Interviewer: A site made of strands and loops presents backbone groups that need hydrogen-bond partners, alongside nonpolar and charged side chains. How does a nanobody satisfy them together? Our target is a DUF2690 domain-containing protein from Actinomycetes.

Target sequence: MKKALPIIAAAVAGLLAPGVAHAETPPGCASAQQIGSTAYVKMGGQTAASVKQFAGCGTNWGYVFVWADWAAKYDLFHVTAAVTTDDGTNHGKVIGRVDQREVWSKATATIASCTRALGVVSLGEDGWSAYSSRRC

Starting nanobody: EVQLVESGGGVVQPGGSLRLSCAASGFTDDSPVSYWYRQAAGIERELIARIIFSGETNYVDSVKGRFTISRDNSENTMYLQMNSLRAEDTGLYYCAKFQRVGPHRLKLIWGQGTLVTVSS

Here is the predicted structure of the unmutated complex.
Amino acid sequence: MKKALPIIAAAVAGLLAPGVAHAETPPGCASAQQIGSTAYVKMGGQTAASVKQFAGCGTNWGYVFVWADWAAKYDLFHVTAAVTTDDGTNHGKVIGRVDQREVWSKATATIASCTRALGVVSLGEDGWSAYSSRRC
Amino acid sequence: EVQLVESGGGVVQPGGSLRLSCAASGFTDDSPVSYWYRQAAGIERELIARIIFSGETNYVDSVKGRFTISRDNSENTMYLQMNSLRAEDTGLYYCAKFQRVGPHRLKLIWGQGTLVTVSS
């Protein structure tokens, strides 16, 4: 039986009400909330991961979460999360451990800039990326 | 131009040590993990070690405890310290790093390789 972490996506899609809740919470800031829209890392016709930007505690984060159905099919992947400013600079970049499905960037002092979250999933010799919506 | 240049290979006796270097230039900021691979004659390249941007490392079992991957503060050069070398470590050693090749795509880029020969 593969890991049951994909329940997170199903629980979020079906219910944020009582019972089962998974709080997407960056390290060190329980009050952070998603800003902008979710983007999706696509591997051909398949979705590998969601990419979200969070803001709170005076800072921004990029967040990447690999989908259960994709992770059930593929091993030895890496995930990168960052916050990208309009000049193309990636801030707070973090690359997860092998097969790590949830990766937060470091907190970034980019609240005064327009930003997007960057997500990358790499597998073998290939990588795929997406940016969340731009937020100022 | 994107470029990876390995150096430090050579001939060494069993039980000896070598330190390989990999200099990277021209890569994008969103490049993920950096890797060391090796290729013995007649065999496909095999991953032996990786280092992520935060400095965390992973190794295949055959080199654990003998090889150490590291990166300098610039993150444009990484190293492979190889200790307790054995005849089966002989091969061409490549570093590899992802490069952005499209708005949603990255591809792994290889260096030219540096030859390590372990023989008495």

Designer: We can compare mutations, each against the best design so far, called the baseline. All structures and changes in binding here are computed, with none measured. Numbering runs sequentially along each chain and follows no antibody scheme.

Interviewer: What happens with Leu106 to Val, in the binder's CDR3 loop?

Designer: Predicted binding is much weaker. Leu106 rests against the target's Val120, Gly127 and Trp128, and pairs its backbone with Gly127. With valine, no reliable bound arrangement emerges. Being shorter and branched nearer the backbone, it probably cannot fill the same space.

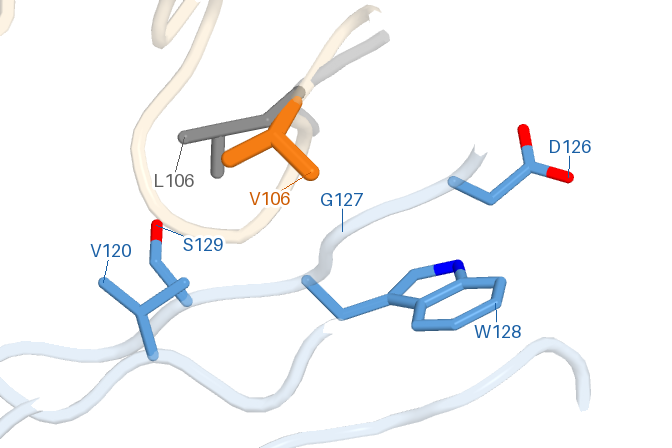
Leu106 to Val, overlaid on the baseline pose near target Val120, Gly127 and Trp128, with the old side chain gray, the new one orange and target residues blue. Here and below, any dashes link polar atoms that lie close in one sampled model; some don't hold up in repeat predictions, and the text doesn't count them.

Interviewer: And Phe98 to Lys, also in CDR3?

Designer: Computed binding goes down sharply. The phenylalanine ring lies against the target's Ser122, Glu125 and Asp126, whereas the lysine design cannot be placed with confidence. A positive charge might seem suited to those acids, but apparently it cannot replace a broad, flat surface.

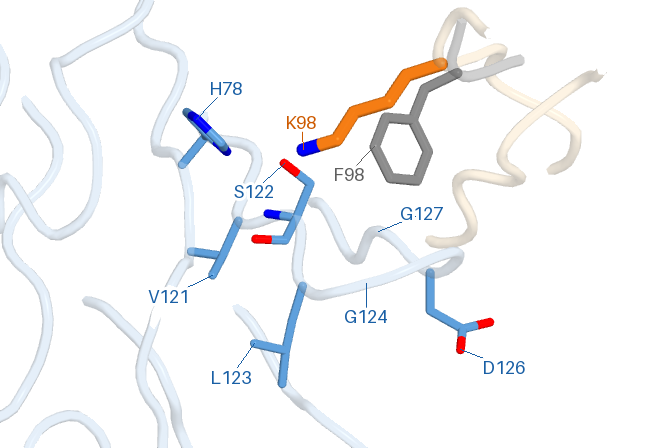
Phe98 to Lys, overlaid on the baseline pose near target Ser122, Gly124 and Asp126.

Interviewer: What about Asp30 to Tyr, in CDR1?

Designer: That is expected to hurt greatly. Asp30 only grazes the target's Asn90, Lys93, Leu118, Val120 and Tyr131, and the tyrosine design has no dependable pose. Added bulk or the loss of negative charge near Lys93 could be responsible.

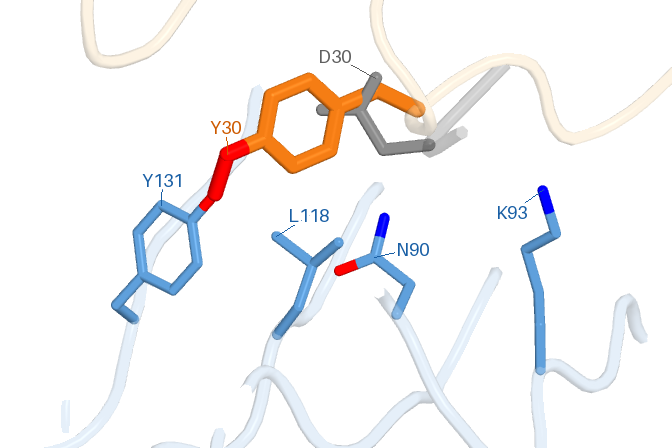
Asp30 to Tyr, with target Asn90, Lys93, Leu118 and Tyr131.

Interviewer: Staying in CDR1, how does Val33 to Ile fare?

Designer: Predicted affinity is far lower. Val33 sits against the target's His78 and Ile95, and adding one carbon leaves the binder's placement uncertain. This baseline may lack room for it.

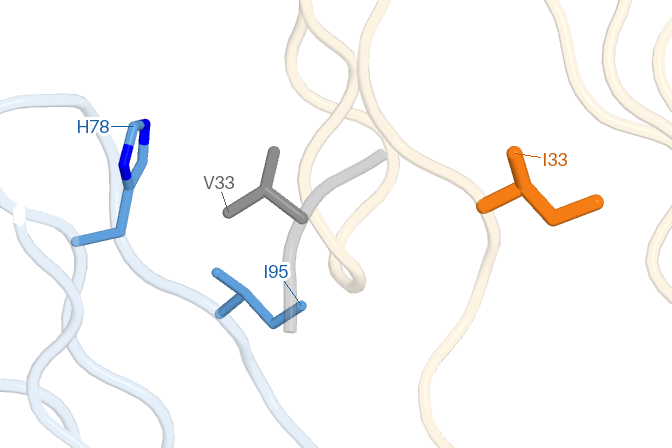
Val33 to Ile, overlaid on the baseline pose beside target His78 and Ile95.

Interviewer: What does Asp30 to Asn do?

Designer: It is predicted to impair binding severely, with no convincing pose. Asparagine is about the size of aspartate, so bulk alone cannot explain both results here. Both replacements remove the charge, which suggests that it matters despite aspartate's faint contacts.

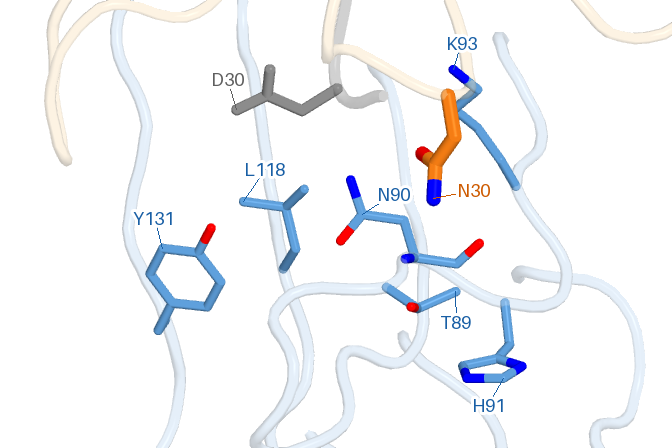
Asp30 to Asn, overlaid on the baseline pose near target Asn90, Lys93 and Tyr131.

Interviewer: And Phe98 to Val?

Designer: Predicted binding is far weaker, and the complex is poorly defined. Valine is nonpolar but probably too small to cover the target's Ser122, Glu125 and Asp126 as the ring does. Greasiness alone seems insufficient.

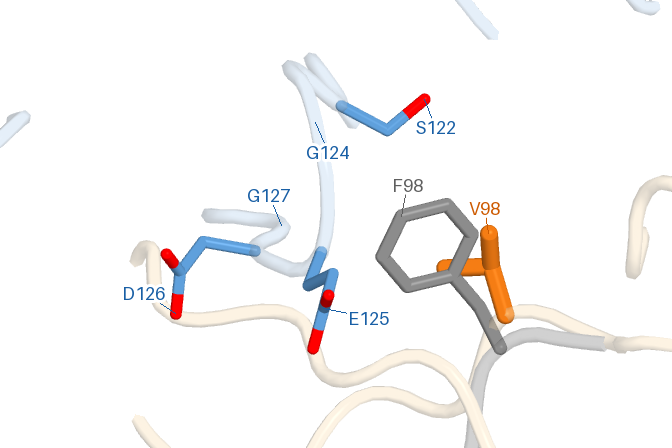
Phe98 to Val, overlaid on the baseline pose near target Ser122, Glu125 and Asp126.

Interviewer: How about Phe98 to Tyr?

Designer: Computed binding goes down, though less than with lysine or valine. The ring still meets the target's Ser122 and Asp126 and gains a hydrogen bond to the Gly124 backbone, but no longer leans on Glu125. Elsewhere, binder Trp110 gains a hydrogen bond to Glu125, binder Arg105 loses one to target Gly127, and binder Asp29 leaves target Asn90. Accommodating the hydroxyl seems to cost more than the new bonds return.

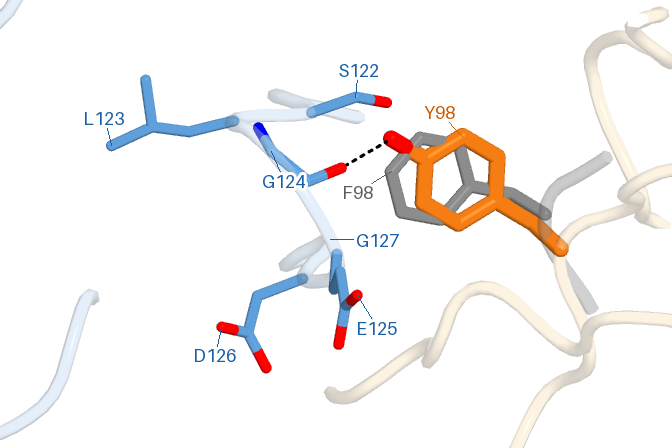
Phe98 to Tyr, with target Ser122, Gly124, Glu125 and Asp126.

Interviewer: What follows from Lys107 to Tyr, in CDR3?

Designer: Predicted affinity is much lower. Lys107 forms a salt bridge with the target's Asp126, while the tyrosine design finds no trustworthy pose. A bulky, neutral ring may be a poor match for this acidic stretch.

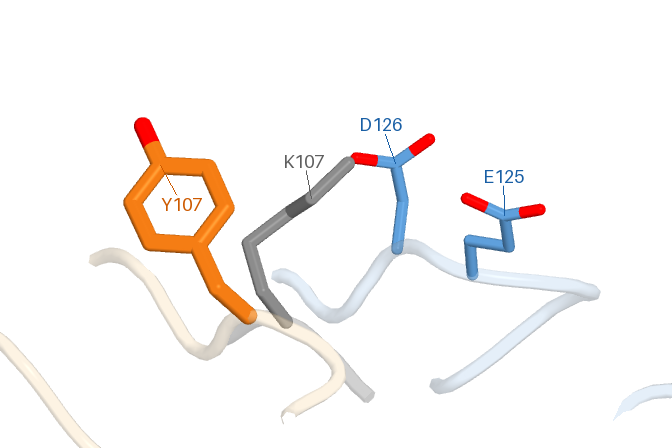
Lys107 to Tyr, with target Glu125 and Asp126.

Interviewer: And His104 to Asn, in the same loop?

Designer: Predicted binding is essentially unchanged, so histidine stays. Both residues pair backbone to backbone with the target's Ser129. Histidine's additional hydrogen bond to that backbone disappears, as does binder Asp29's contact with target Asn90, so neither looks essential.

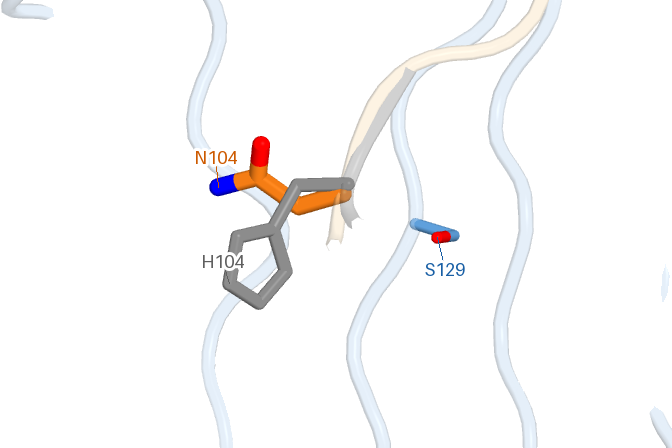
His104 to Asn, beside target Ser129.

Interviewer: What about Tyr35 to Thr, in CDR1?

Designer: It is expected to hurt badly. Tyr35 has no persistent contact with the target, yet the threonine design cannot be reliably positioned. The contacts don't explain this, though the ring may support the binder's own loops.

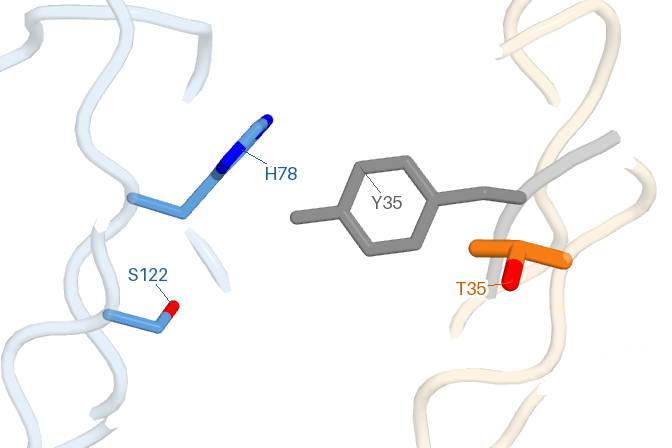
Tyr35 to Thr, with target His78 and Ser122.

Interviewer: How does His104 to Gly compare with the baseline?

Designer: Computed binding goes down steeply, and no clear pose remains. Glycine could in principle keep histidine's backbone bond to target Ser129, but its flexibility may make the required loop shape harder to hold.

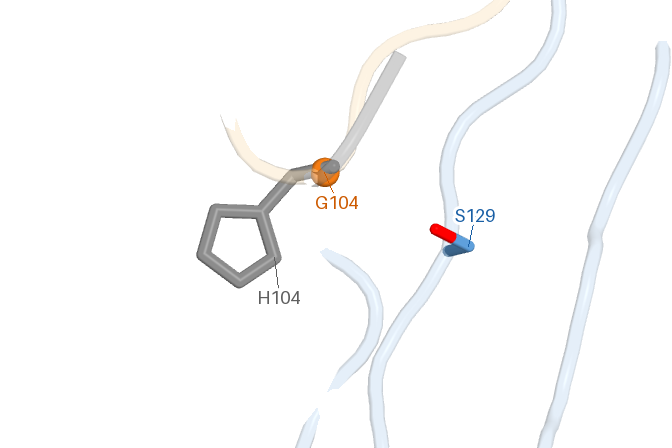
His104 to Gly, beside target Ser129.

Interviewer: And His104 to Ile?

Designer: This too is predicted to impair binding greatly. The pose is too uncertain to show whether the pairing with target Ser129 survives. Since asparagine is tolerated, the position may prefer a polar side chain that does not branch next to the backbone.

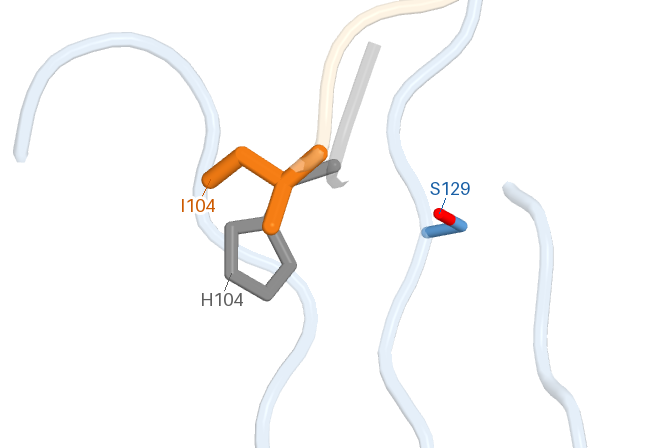
His104 to Ile, beside target Ser129.

Interviewer: Further along CDR3, what does Leu108 to Met do?

Designer: Predicted affinity is lower, so the starting design remains the baseline. Methionine keeps both the backbone hydrogen bond and the packing with target Glu125. Binder Asp29 loses target Asn90, but that also happens harmlessly with Asn104, so the contacts offer little explanation.

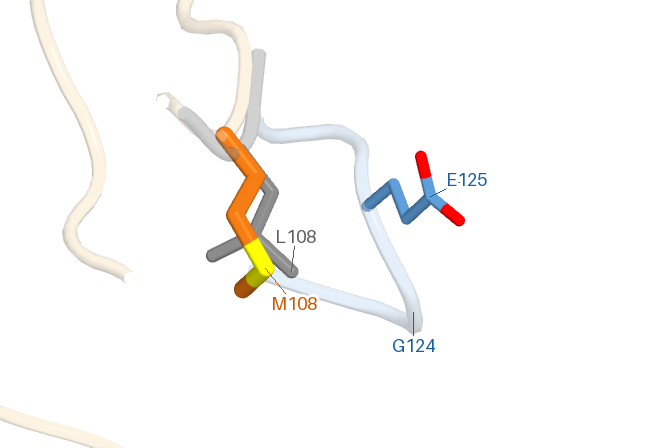
Leu108 to Met, with target Gly124 and Glu125.

Interviewer: What happens with Pro32 to Asp, in CDR1?

Designer: Predicted binding is stronger, and this design becomes the baseline. Proline brushes the target's Thr80, Ile95 and Ser122, while aspartate lightly meets Lys93 and Ile95. Binder Asp29 again loses target Asn90. Such faint contacts leave the cause open, but a negative charge near Lys93 or a less constrained backbone could contribute.

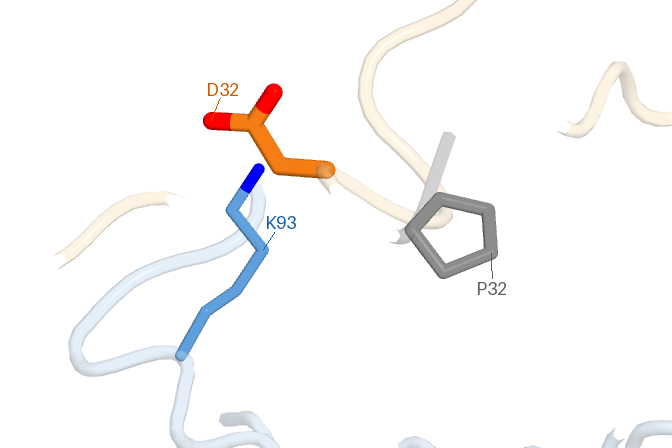
Pro32 to Asp, with the previous binder overlaid on the new pose near target Lys93.

Interviewer: With Asp32 in place, what about Lys107 to Arg?

Designer: Computed binding stays about level, and lysine is kept. The salt bridge to target Asp126 gives way to glancing contacts with Glu125 and Asp126. Taken with the tyrosine result, this suggests that a flexible, positive side chain near the acids matters more than that particular bridge.

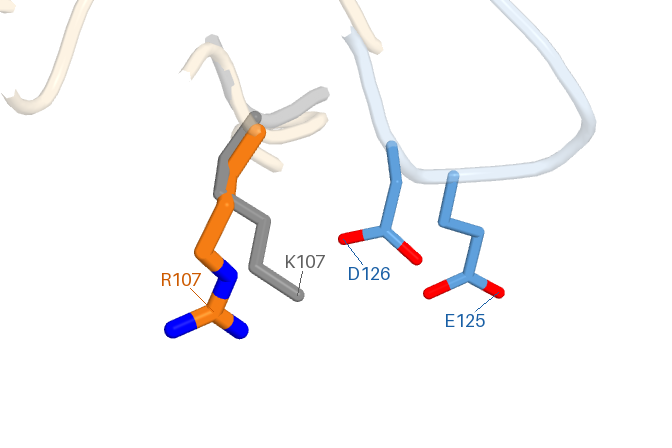
Lys107 to Arg, with target Glu125 and Asp126.

Interviewer: And Phe53 to Pro, in CDR2?

Designer: It is predicted to improve binding greatly, so it joins Asp32 in the baseline. Phe53 lies against the target's Lys93 and Ile95 in the starting design, but with Asp32 present it only skims Lys93. Proline nestles against Ile95, while binder Glu56 and Arg105 gain packing with target Arg97 and Asp126, respectively. Its compact, rigid ring may let the whole binder seat better.

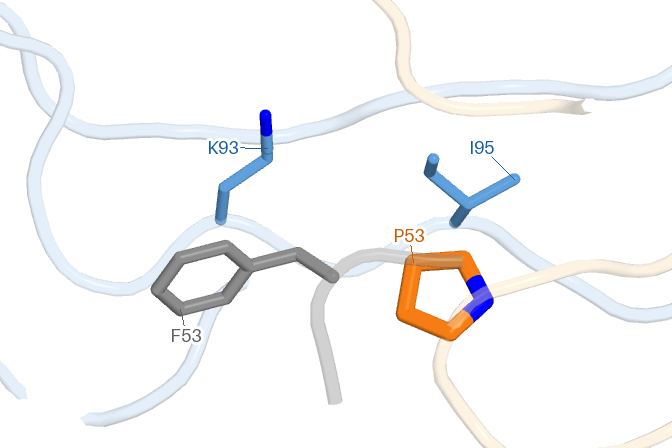
Phe53 to Pro, with target Lys93 and Ile95.

Interviewer: What does Val33 to Ile do on this baseline?

Designer: Predicted affinity is higher, and the mutation is kept. Like valine, isoleucine contacts the target's His78 and Ile95, perhaps filling the space more fully, although binder Arg105 loses its packing with target Asp126. The same mutation is expected to hurt greatly in the starting design. Asp32, Pro53 or both may make room for it, but these designs cannot separate their roles.

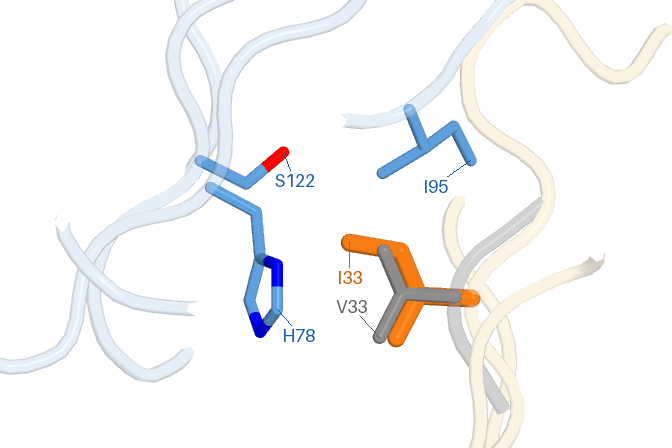
Val33 to Ile, with target His78, Ile95 and Ser122.

Interviewer: Which design is best overall?

Designer: The one combining Pro32 to Asp, Phe53 to Pro and Val33 to Ile. Its predicted binding is much stronger than the starting design's, and its interface is modelled with confidence.

Its sequence: EVQLVESGGGVVQPGGSLRLSCAASGFTDDSDISYWYRQAAGIERELIARIIPSGETNYVDSVKGRFTISRDNSENTMYLQMNSLRAEDTGLYYCAKFQRVGPHRLKLIWGQGTLVTVSS

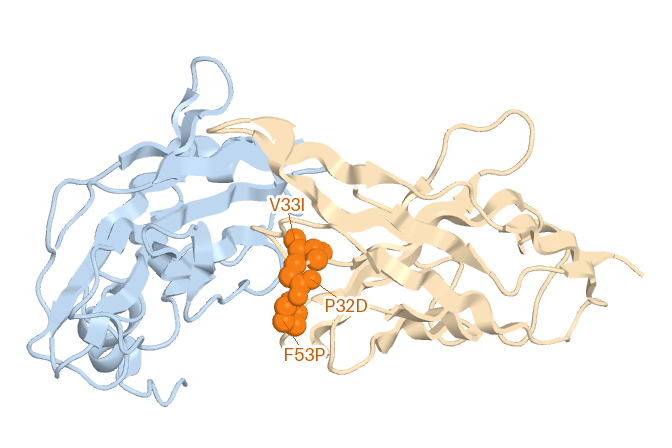
The whole final complex, with the target pale blue, the binder pale orange and the side chains that differ from the start as orange spheres.

Interviewer: So what does this target want from a binder?

Designer: The predictions favor a CDR3 whose backbone at positions 104, 106 and 108 pairs with the target's Ser129, Gly127 and Glu125, with binder Arg105 forming a salt bridge to target Asp126. Among the side chains compared, they prefer phenylalanine at 98, leucine at 106 and 108, histidine or asparagine at 104, and a positive charge at 107.

Around the target's Ile95, they favor compact nonpolar packing from binder Ile33, Ile52 and Pro53, with aspartates at 30 and 32 near target Lys93. Ile33 is expected to help alongside Asp32 and Pro53, so it should not be carried over alone.

They argue against shrinking the binder's Tyr35, Phe98 or Leu106, adding a hydroxyl at 98, removing the charge at 30 or 107, and placing glycine or isoleucine at 104.